Engineer: The target is FAD synthase from Halalkalicoccus jeotgali: MVRALAQGTFDLLHPGHIHYLEEAARMGDELYVIVARSANVTHKRAPVLDGRQRRDMIGALEVVDHALLGHESDIFVPIEEIDPDVIVLGHDQHHDEAAIERALGDRGIDCGVRRASPRDPAYDGELLSTGRIVDRICERRC

The starting minibinder is: SLEAILADPEAALRYLRANFFNLAYIFGLKEEDVEPEDREKFRRLKALVYGGLQAAAEALEDPAKRREFVRLIEVIRNN

A model of the two together, with the target as the first chain:
Amino acid sequence: MVRALAQGTFDLLHPGHIHYLEEAARMGDELYVIVARSANVTHKRAPVLDGRQRRDMIGALEVVDHALLGHESDIFVPIEEIDPDVIVLGHDQHHDEAAIERALGDRGIDCGVRRASPRDPAYDGELLSTGRIVDRICERRC
Amino acid sequence: SLEAILADPEAALRYLRANFFNLAYIFGLKEEDVEPEDREKFRRLKALVYGGLQAAAEALEDPAKRREFVRLIEVIRNN
Repeated sequence: MVRALAQGTFDLLHPGHIHYLEEAARMGDELYVIVARSANVTHKRAPVLDGRQRRDMIGALEVVDHALLGHESDIFVPIEEIDPDVIVLGHDQHHDEAAIERALGDRGIDCGVRRASPRDPAYDGELLSTGRIVDRICERRC
Repeated sequence: SLEAILADPEAALRYLRANFFNLAYIFGLKEEDVEPEDREKFRRLKALVYGGLQAAAEALEDPAKRREFVRLIEVIRNN
């Protein structure tokens, strides 16, 4: 009935990813996740893992009903096919939800936009970013 | 290359469409919230995209595509 959509890179998984997806799953009856293609991750170091592997890992999570790779040239194509009722933004996105709703509406997509809460560390030293995981690996194995 | 993509108005629109949520997310980040190792790439991406998309939108001849382009740019920069 209600379809929720989440999106992200989801490289080396950490509890922050799980929290985001659990919150997104609670906002609908089905959770769709679009996993960014590696070529489309241009603002930071390239993902450690191949996009297909990242999608498969996300699709294996109990709270995720469908995982797919983003489109090479138009993210609105898979969004139009999914026809979500709500898109759930990550806690650290600062842009205007209403502006995103307008952009979606211009494309014929009638969809609410919500924002997930941050996850605080459950214990001292819990790693909540791919970068921190990479740093820890380098500290211990490099 | 991204420079070549942004120099071609039609390619720039396809790039913007493909990366809409990613670019919206990126332009919404404060630099201090970006991991230190990623900050140079972050700055380069924003500088290149900011000027390139504006120029590409101005050069795009199709009015419907230009309106879409401008609206998507507005969302990305509105933070």

Analyst: Every structure and effect here is computed, with outcomes reflecting how a prediction rates the interface, and none is measured.

Engineer: What does R14Q+Y25Q+R71K do to the binder?

Analyst: It scores below the starting design, our baseline, and has no reliable pose. In the baseline's second helix, Arg14 grazes the target's Ser73, while Tyr25 hydrogen-bonds to Asp92 and lies against Gln93. Arg71, in the fourth helix, forms a salt bridge with the target's Asp106. Lysine keeps that charge but offers fewer hydrogen-bonding geometries.

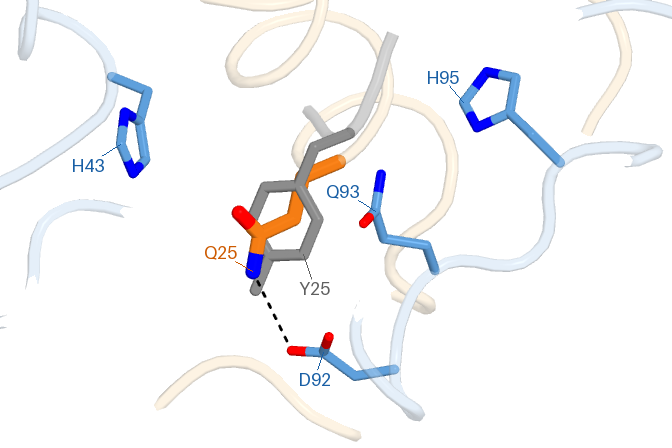
Y25Q near the target's Asp92 and Gln93, with the old side chain gray, the new one orange and target residues blue. Each close-up shows one of several predicted models, with close polar atoms joined by dashes; only those that persist from model to model count as bonds in the text.

Engineer: How about N19M+E35Q+N79S?

Analyst: The predicted effect is negative, and the placement is uncertain. Originally, Asn19 touches the target's Asn40, the loop residue Glu35 hydrogen-bonds to its Ser129, and the terminal Asn79 rests on its His95. Methionine removes a polar group, glutamine a charge and serine some reach, but their effects can't be separated.

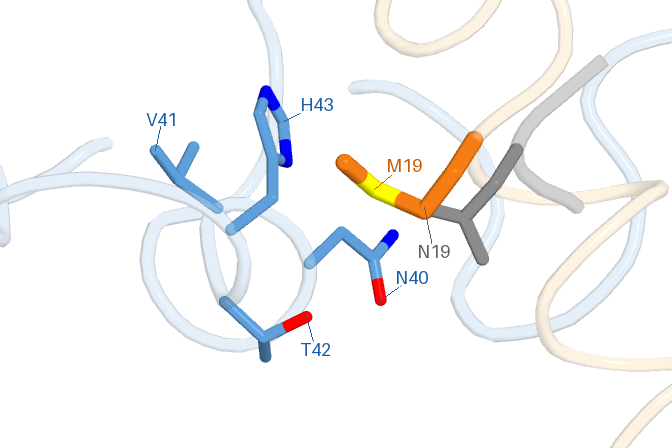
N19M beside the target's Asn40 and Val41.

Engineer: And R17E+E35D+Y50D?

Analyst: That also scores below the baseline, with no dependable binding mode. Arg17 lies against the target's Asp74 and shares a backbone hydrogen bond with its Ile75. Glutamate could relieve repulsion from the target's Arg107, but might be repelled by Asp74 instead. Binder position 35 gets shorter, and Tyr50 has no consistent contact to lose.

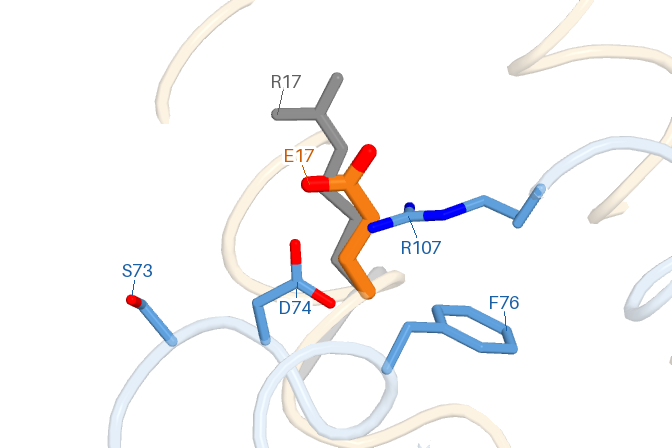
R17E overlaid on the earlier pose, near the target's Asp74 and Arg107.

Engineer: What happens with F20I+F21Y+V75M?

Analyst: The effect is negative, and no clear complex emerges. These positions make greasy contacts: Phe20 with the target's Phe76, Val75 with its Ala99 and Ile100, and Phe21 with its Ile75, Ile79, Ile87 and Ile100. A tyrosine hydroxyl may be costly to bury among those isoleucines.

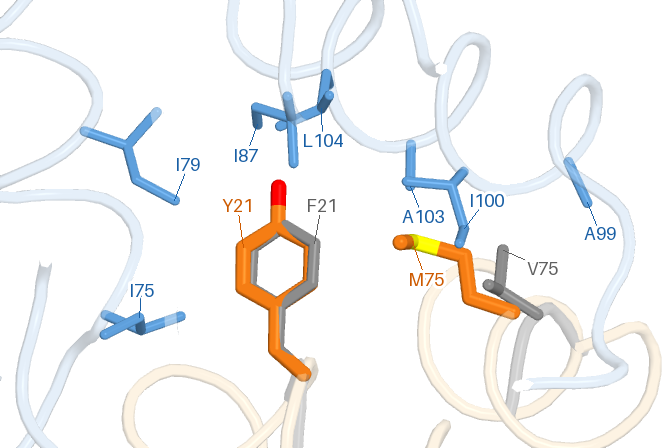
F21Y+V75M overlaid on the earlier pose, with the target's Ile75, Ile79, Ile87 and Ile100.

Engineer: Where does F21L+E37R+E68K land?

Analyst: Below the baseline, without a settled pose. Leucine may underfill the space around Phe21. Both charge reversals also put positive groups near target arginines: Glu37, in the third helix, touches Arg45, and Glu68, in the fourth, pairs with Arg107.

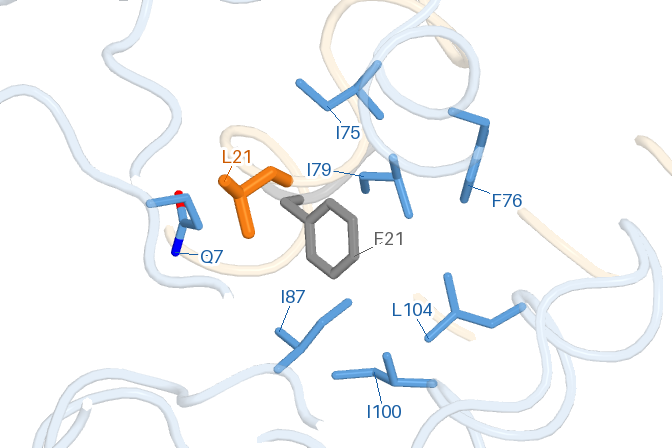
F21L overlaid on the earlier pose, among the target's Ile75, Ile79, Ile87 and Ile100.

Engineer: What about N19D+F21L+E37N?

Analyst: Again the predicted effect is negative and the docking unresolved. Binder position 19 gains a charge beside the target's Asn40, while position 37 loses one near its Arg45 and Asp135. The recurring loss of the Phe21 ring is suggestive, though not isolated.

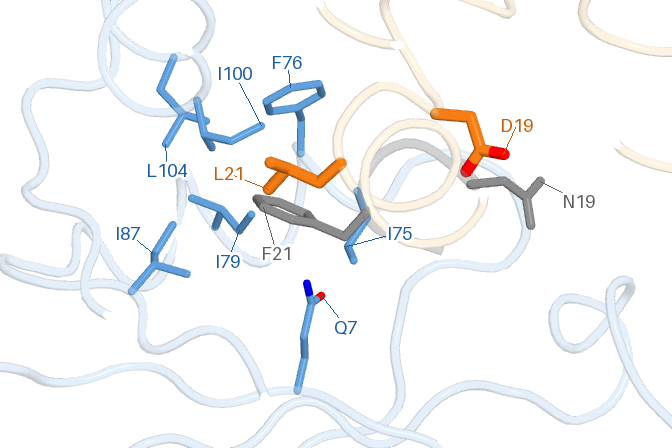
F21L+N19D, shown with the target's Ile75, Phe76 and Ile100.

Engineer: How does R17Q+D38Y+R71Y fare?

Analyst: It scores below the baseline and can't be placed reliably. Asp38, in the third helix, forms a salt bridge with the target's Arg45, as Arg71 does with its Asp106. Tyrosine can replace neither, and Gln17 removes the positive charge beside the target's Asp74.

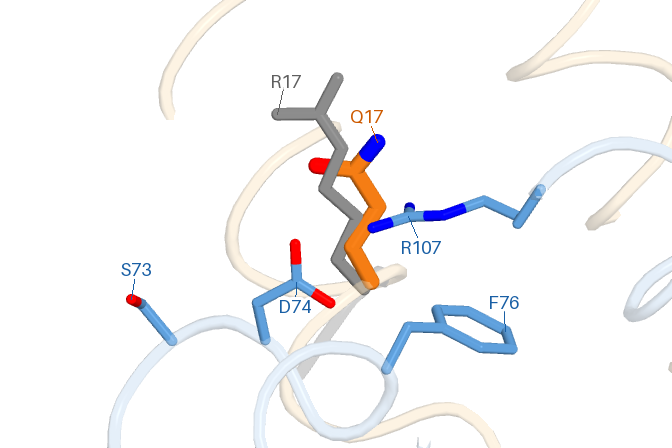
R17Q overlaid on the earlier pose, near the target's Asp74 and Arg107.

Engineer: What comes of A18S+A24L+V75K?

Analyst: A negative effect, with the pose in doubt. Ala18 and Ala24 sit against the target's Ser73 and His95 respectively, each making a backbone hydrogen bond that a swap needn't break. Lys75 brings a charge toward the target's nonpolar Ala99 and Ile100, a possible cost.

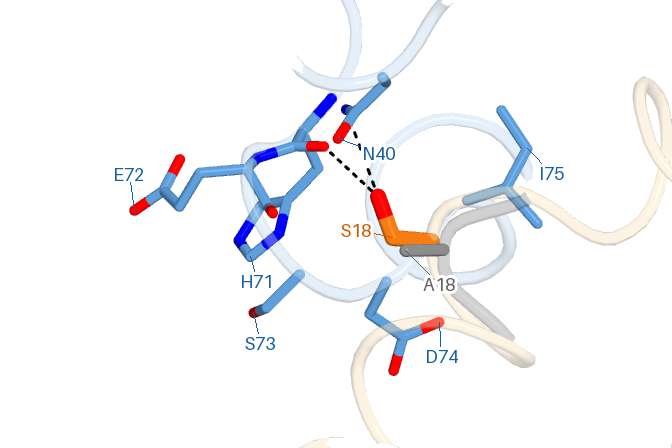
A18S beside the target's Glu72, Ser73 and Asp74.

Engineer: And F20L+A24L+Y25I?

Analyst: This variant scores below the baseline, with no trustworthy arrangement. Leu20 gives up the aromatic ring against the target's Phe76, Leu24 adds bulk by its His95, and isoleucine lacks the hydroxyl that Tyr25 offers its Asp92.

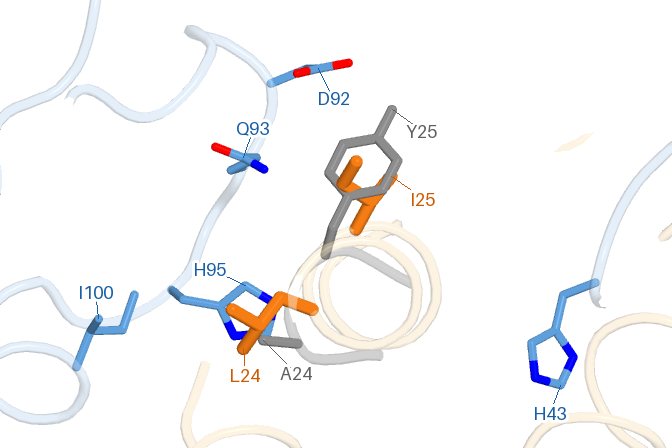
Y25I+A24L near the target's Asp92, Gln93 and His95.

Engineer: What is the effect of F21L+E35Q+R71D?

Analyst: Negative, and again the model can't position the binder. Besides the smaller side chain at 21 and the neutral one at 35, binder Asp71 would face the target's Asp106, probably turning attraction into repulsion.

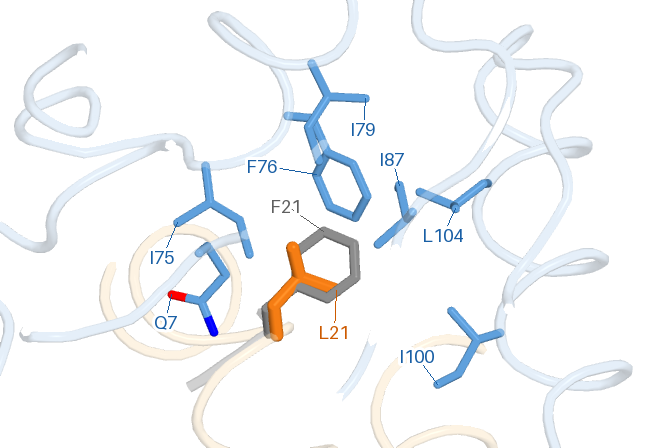
F21L with the target's Ile75, Ile79, Ile87 and Ile100.

Engineer: How about R17F+I26L+R71K?

Analyst: It scores below the baseline, and its pose is unclear. Phenylalanine removes the charge by the target's Asp74, leucine reshapes the contact with its His43, and lysine alters the partner for its Asp106. No swap can be singled out.

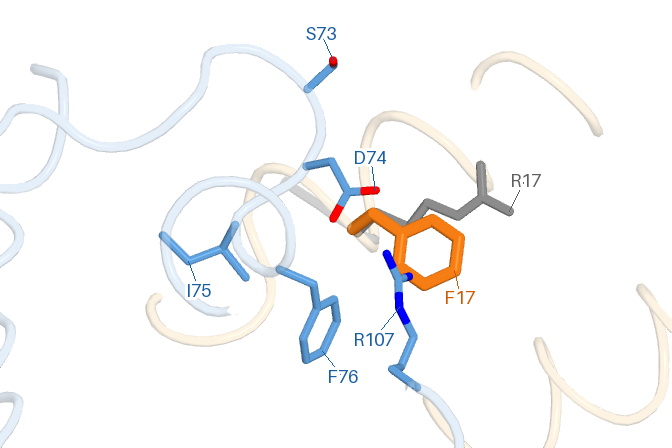
R17F overlaid on the earlier pose, near the target's Asp74 and Ile75.

Engineer: What does A18W+A24L+E68D give?

Analyst: It scores about level with the baseline, which stays. Trp18 spreads over the target's Glu72, Ser73 and Asp74 but loses the backbone bond to Ser73. Leu24 keeps its bond to the target's His95 and reaches Ile100, while Asp68 preserves the Arg107 salt bridge. Gains and losses may cancel. Leu24 is tolerated here, so it doesn't by itself explain the earlier declines.

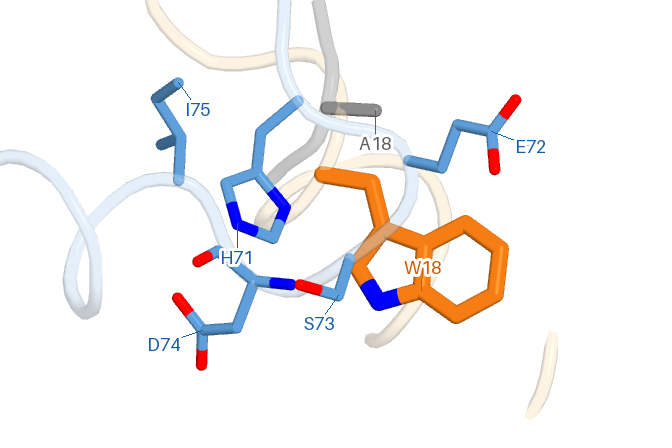
A18W beside the target's Glu72, Ser73 and Asp74.

Engineer: And I26D+L45F+V75Q?

Analyst: The predicted effect is positive, so all three swaps enter the baseline. Gln75 hydrogen-bonds to the target's Asp106 and touches its Ala99, Arg102 and Ala103, a mixed surface suited to a long, neutral polar side chain. Asp26 only brushes the target's His43, while Phe45, in the third helix, keeps Leu45's contact with Thr42 but loses His43.

The pose shifts, bringing binder Phe20 onto the target's Ala99, Ile100 and Ala103. That packing and the new bond may outweigh losing the backbone bonds of binder Ala18 and Ala24 and the salt bridge of Asp38.

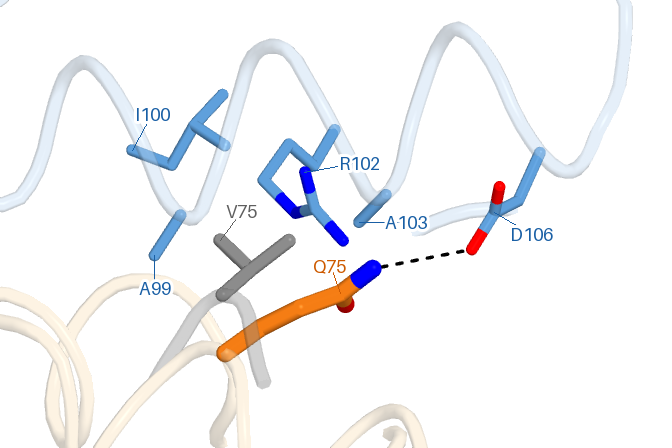
V75Q with the target's Ala99, Arg102, Ala103 and Asp106.

Engineer: From there, what does L29F+R71H+L72F do?

Analyst: It scores far below the new baseline, with no credible pose. Histidine is shorter than Arg71 and mostly neutral, so probably forfeits the salt bridge to the target's Asp106. Leu72 just skims the target's Ala103 and Arg107, and the loop residue Leu29 has no stable contact, so the contacts say little about either phenylalanine.

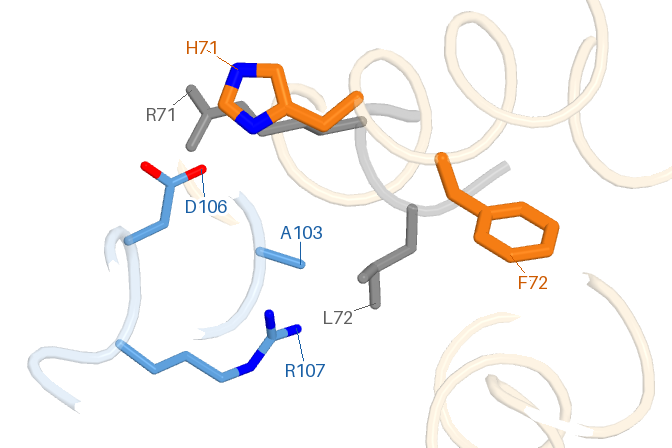
R71H+L72F near the target's Ala103, Asp106 and Arg107.

Engineer: What about F20V+N22V+N79K?

Analyst: The effect is strongly negative, and the binding mode is undetermined. Valine is probably too small to cover the target's Phe76, Ala99, Ile100 and Ala103 as Phe20 does. Two valines may also strain the binder's second helix. Asn22 now lacks a lasting contact, and Asn79 only grazes the target's His95 and Asp96.

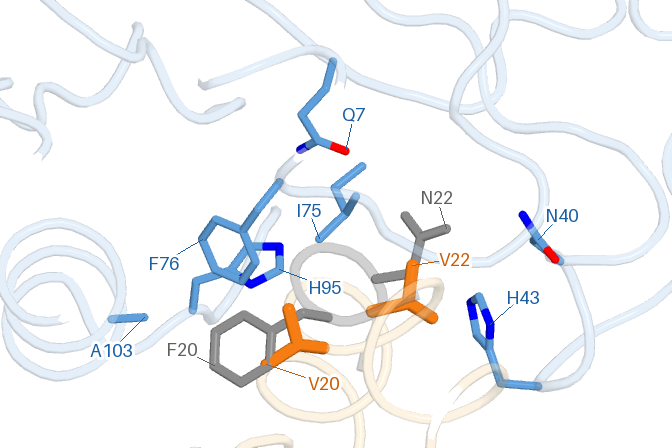
F20V+N22V with the target's Asn40, Phe76 and Ala103.

Engineer: And N22E+Y25D+K41E?

Analyst: It scores far above the baseline, and all three swaps are kept. Glu22 reaches the target's Ala36 and Val41, where Asn22 had no regular partner. Asp25 trades tyrosine's bond to the target's Asp92 for hydrogen bonds to the side chain and backbone of His94, and rests on His95. A short carboxylate plausibly suits these donors. Binder residue 41 has no steady contact before or after, so its role is unexplained.

Binder Phe21 also gains a backbone bond to the target's His95, and Asp26 now meets its Thr42, while Phe20 and Gln75 let go of its Ala99. The credit belongs to the combination.

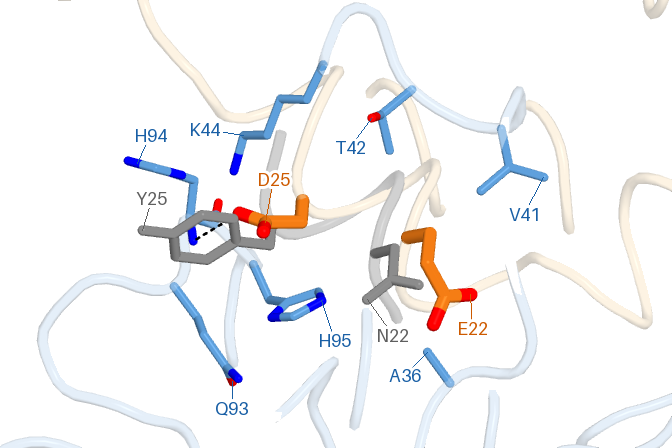
Y25D+N22E with the target's Ala36, Val41, His94 and His95.

Engineer: Which design is best overall?

Analyst: This one, carrying N22E+Y25D+I26D+K41E+L45F+V75Q. It scores far above the start, with a confidently predicted interface: SLEAILADPEAALRYLRANFFELADDFGLKEEDVEPEDREEFRRFKALVYGGLQAAAEALEDPAKRREFVRLIEQIRNN

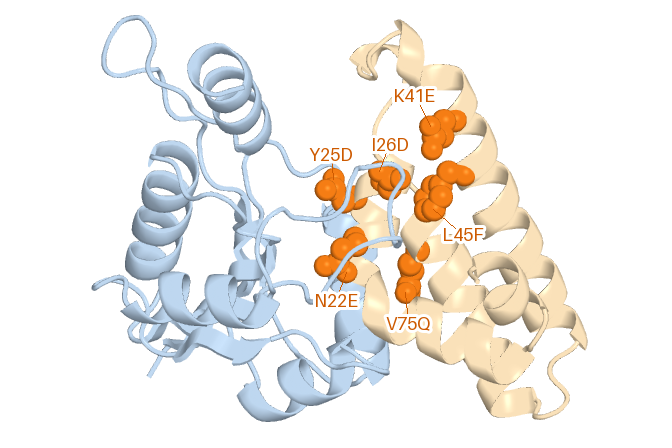
The final complex, target pale blue and binder pale orange, with changed side chains as orange spheres.

Engineer: So what does this target want from a binder?

Analyst: The predictions favor an aromatic core with polar contacts around it. Binder Phe21 sits among the target's Ile75, Ile79, Ile87 and Ile100, and Phe20 covers its Phe76, Ile100 and Ala103. Short acidic side chains at binder positions 25 and 26 hydrogen-bond to the target's His94 and His43 respectively. Glu22 and Phe45 supply reach and bulk against the target's loop around Val41. The binder's fourth helix offers an acid at 68 for the target's Arg107, plus arginine at 71 and glutamine at 75 for its Asp106.

The predictions discourage replacing Phe20, Phe21, Arg17 or Arg71, or reversing the charge at binder position 68, since every such variant scores below its baseline. Swaps always come in groups, though, so each position's importance remains an inference.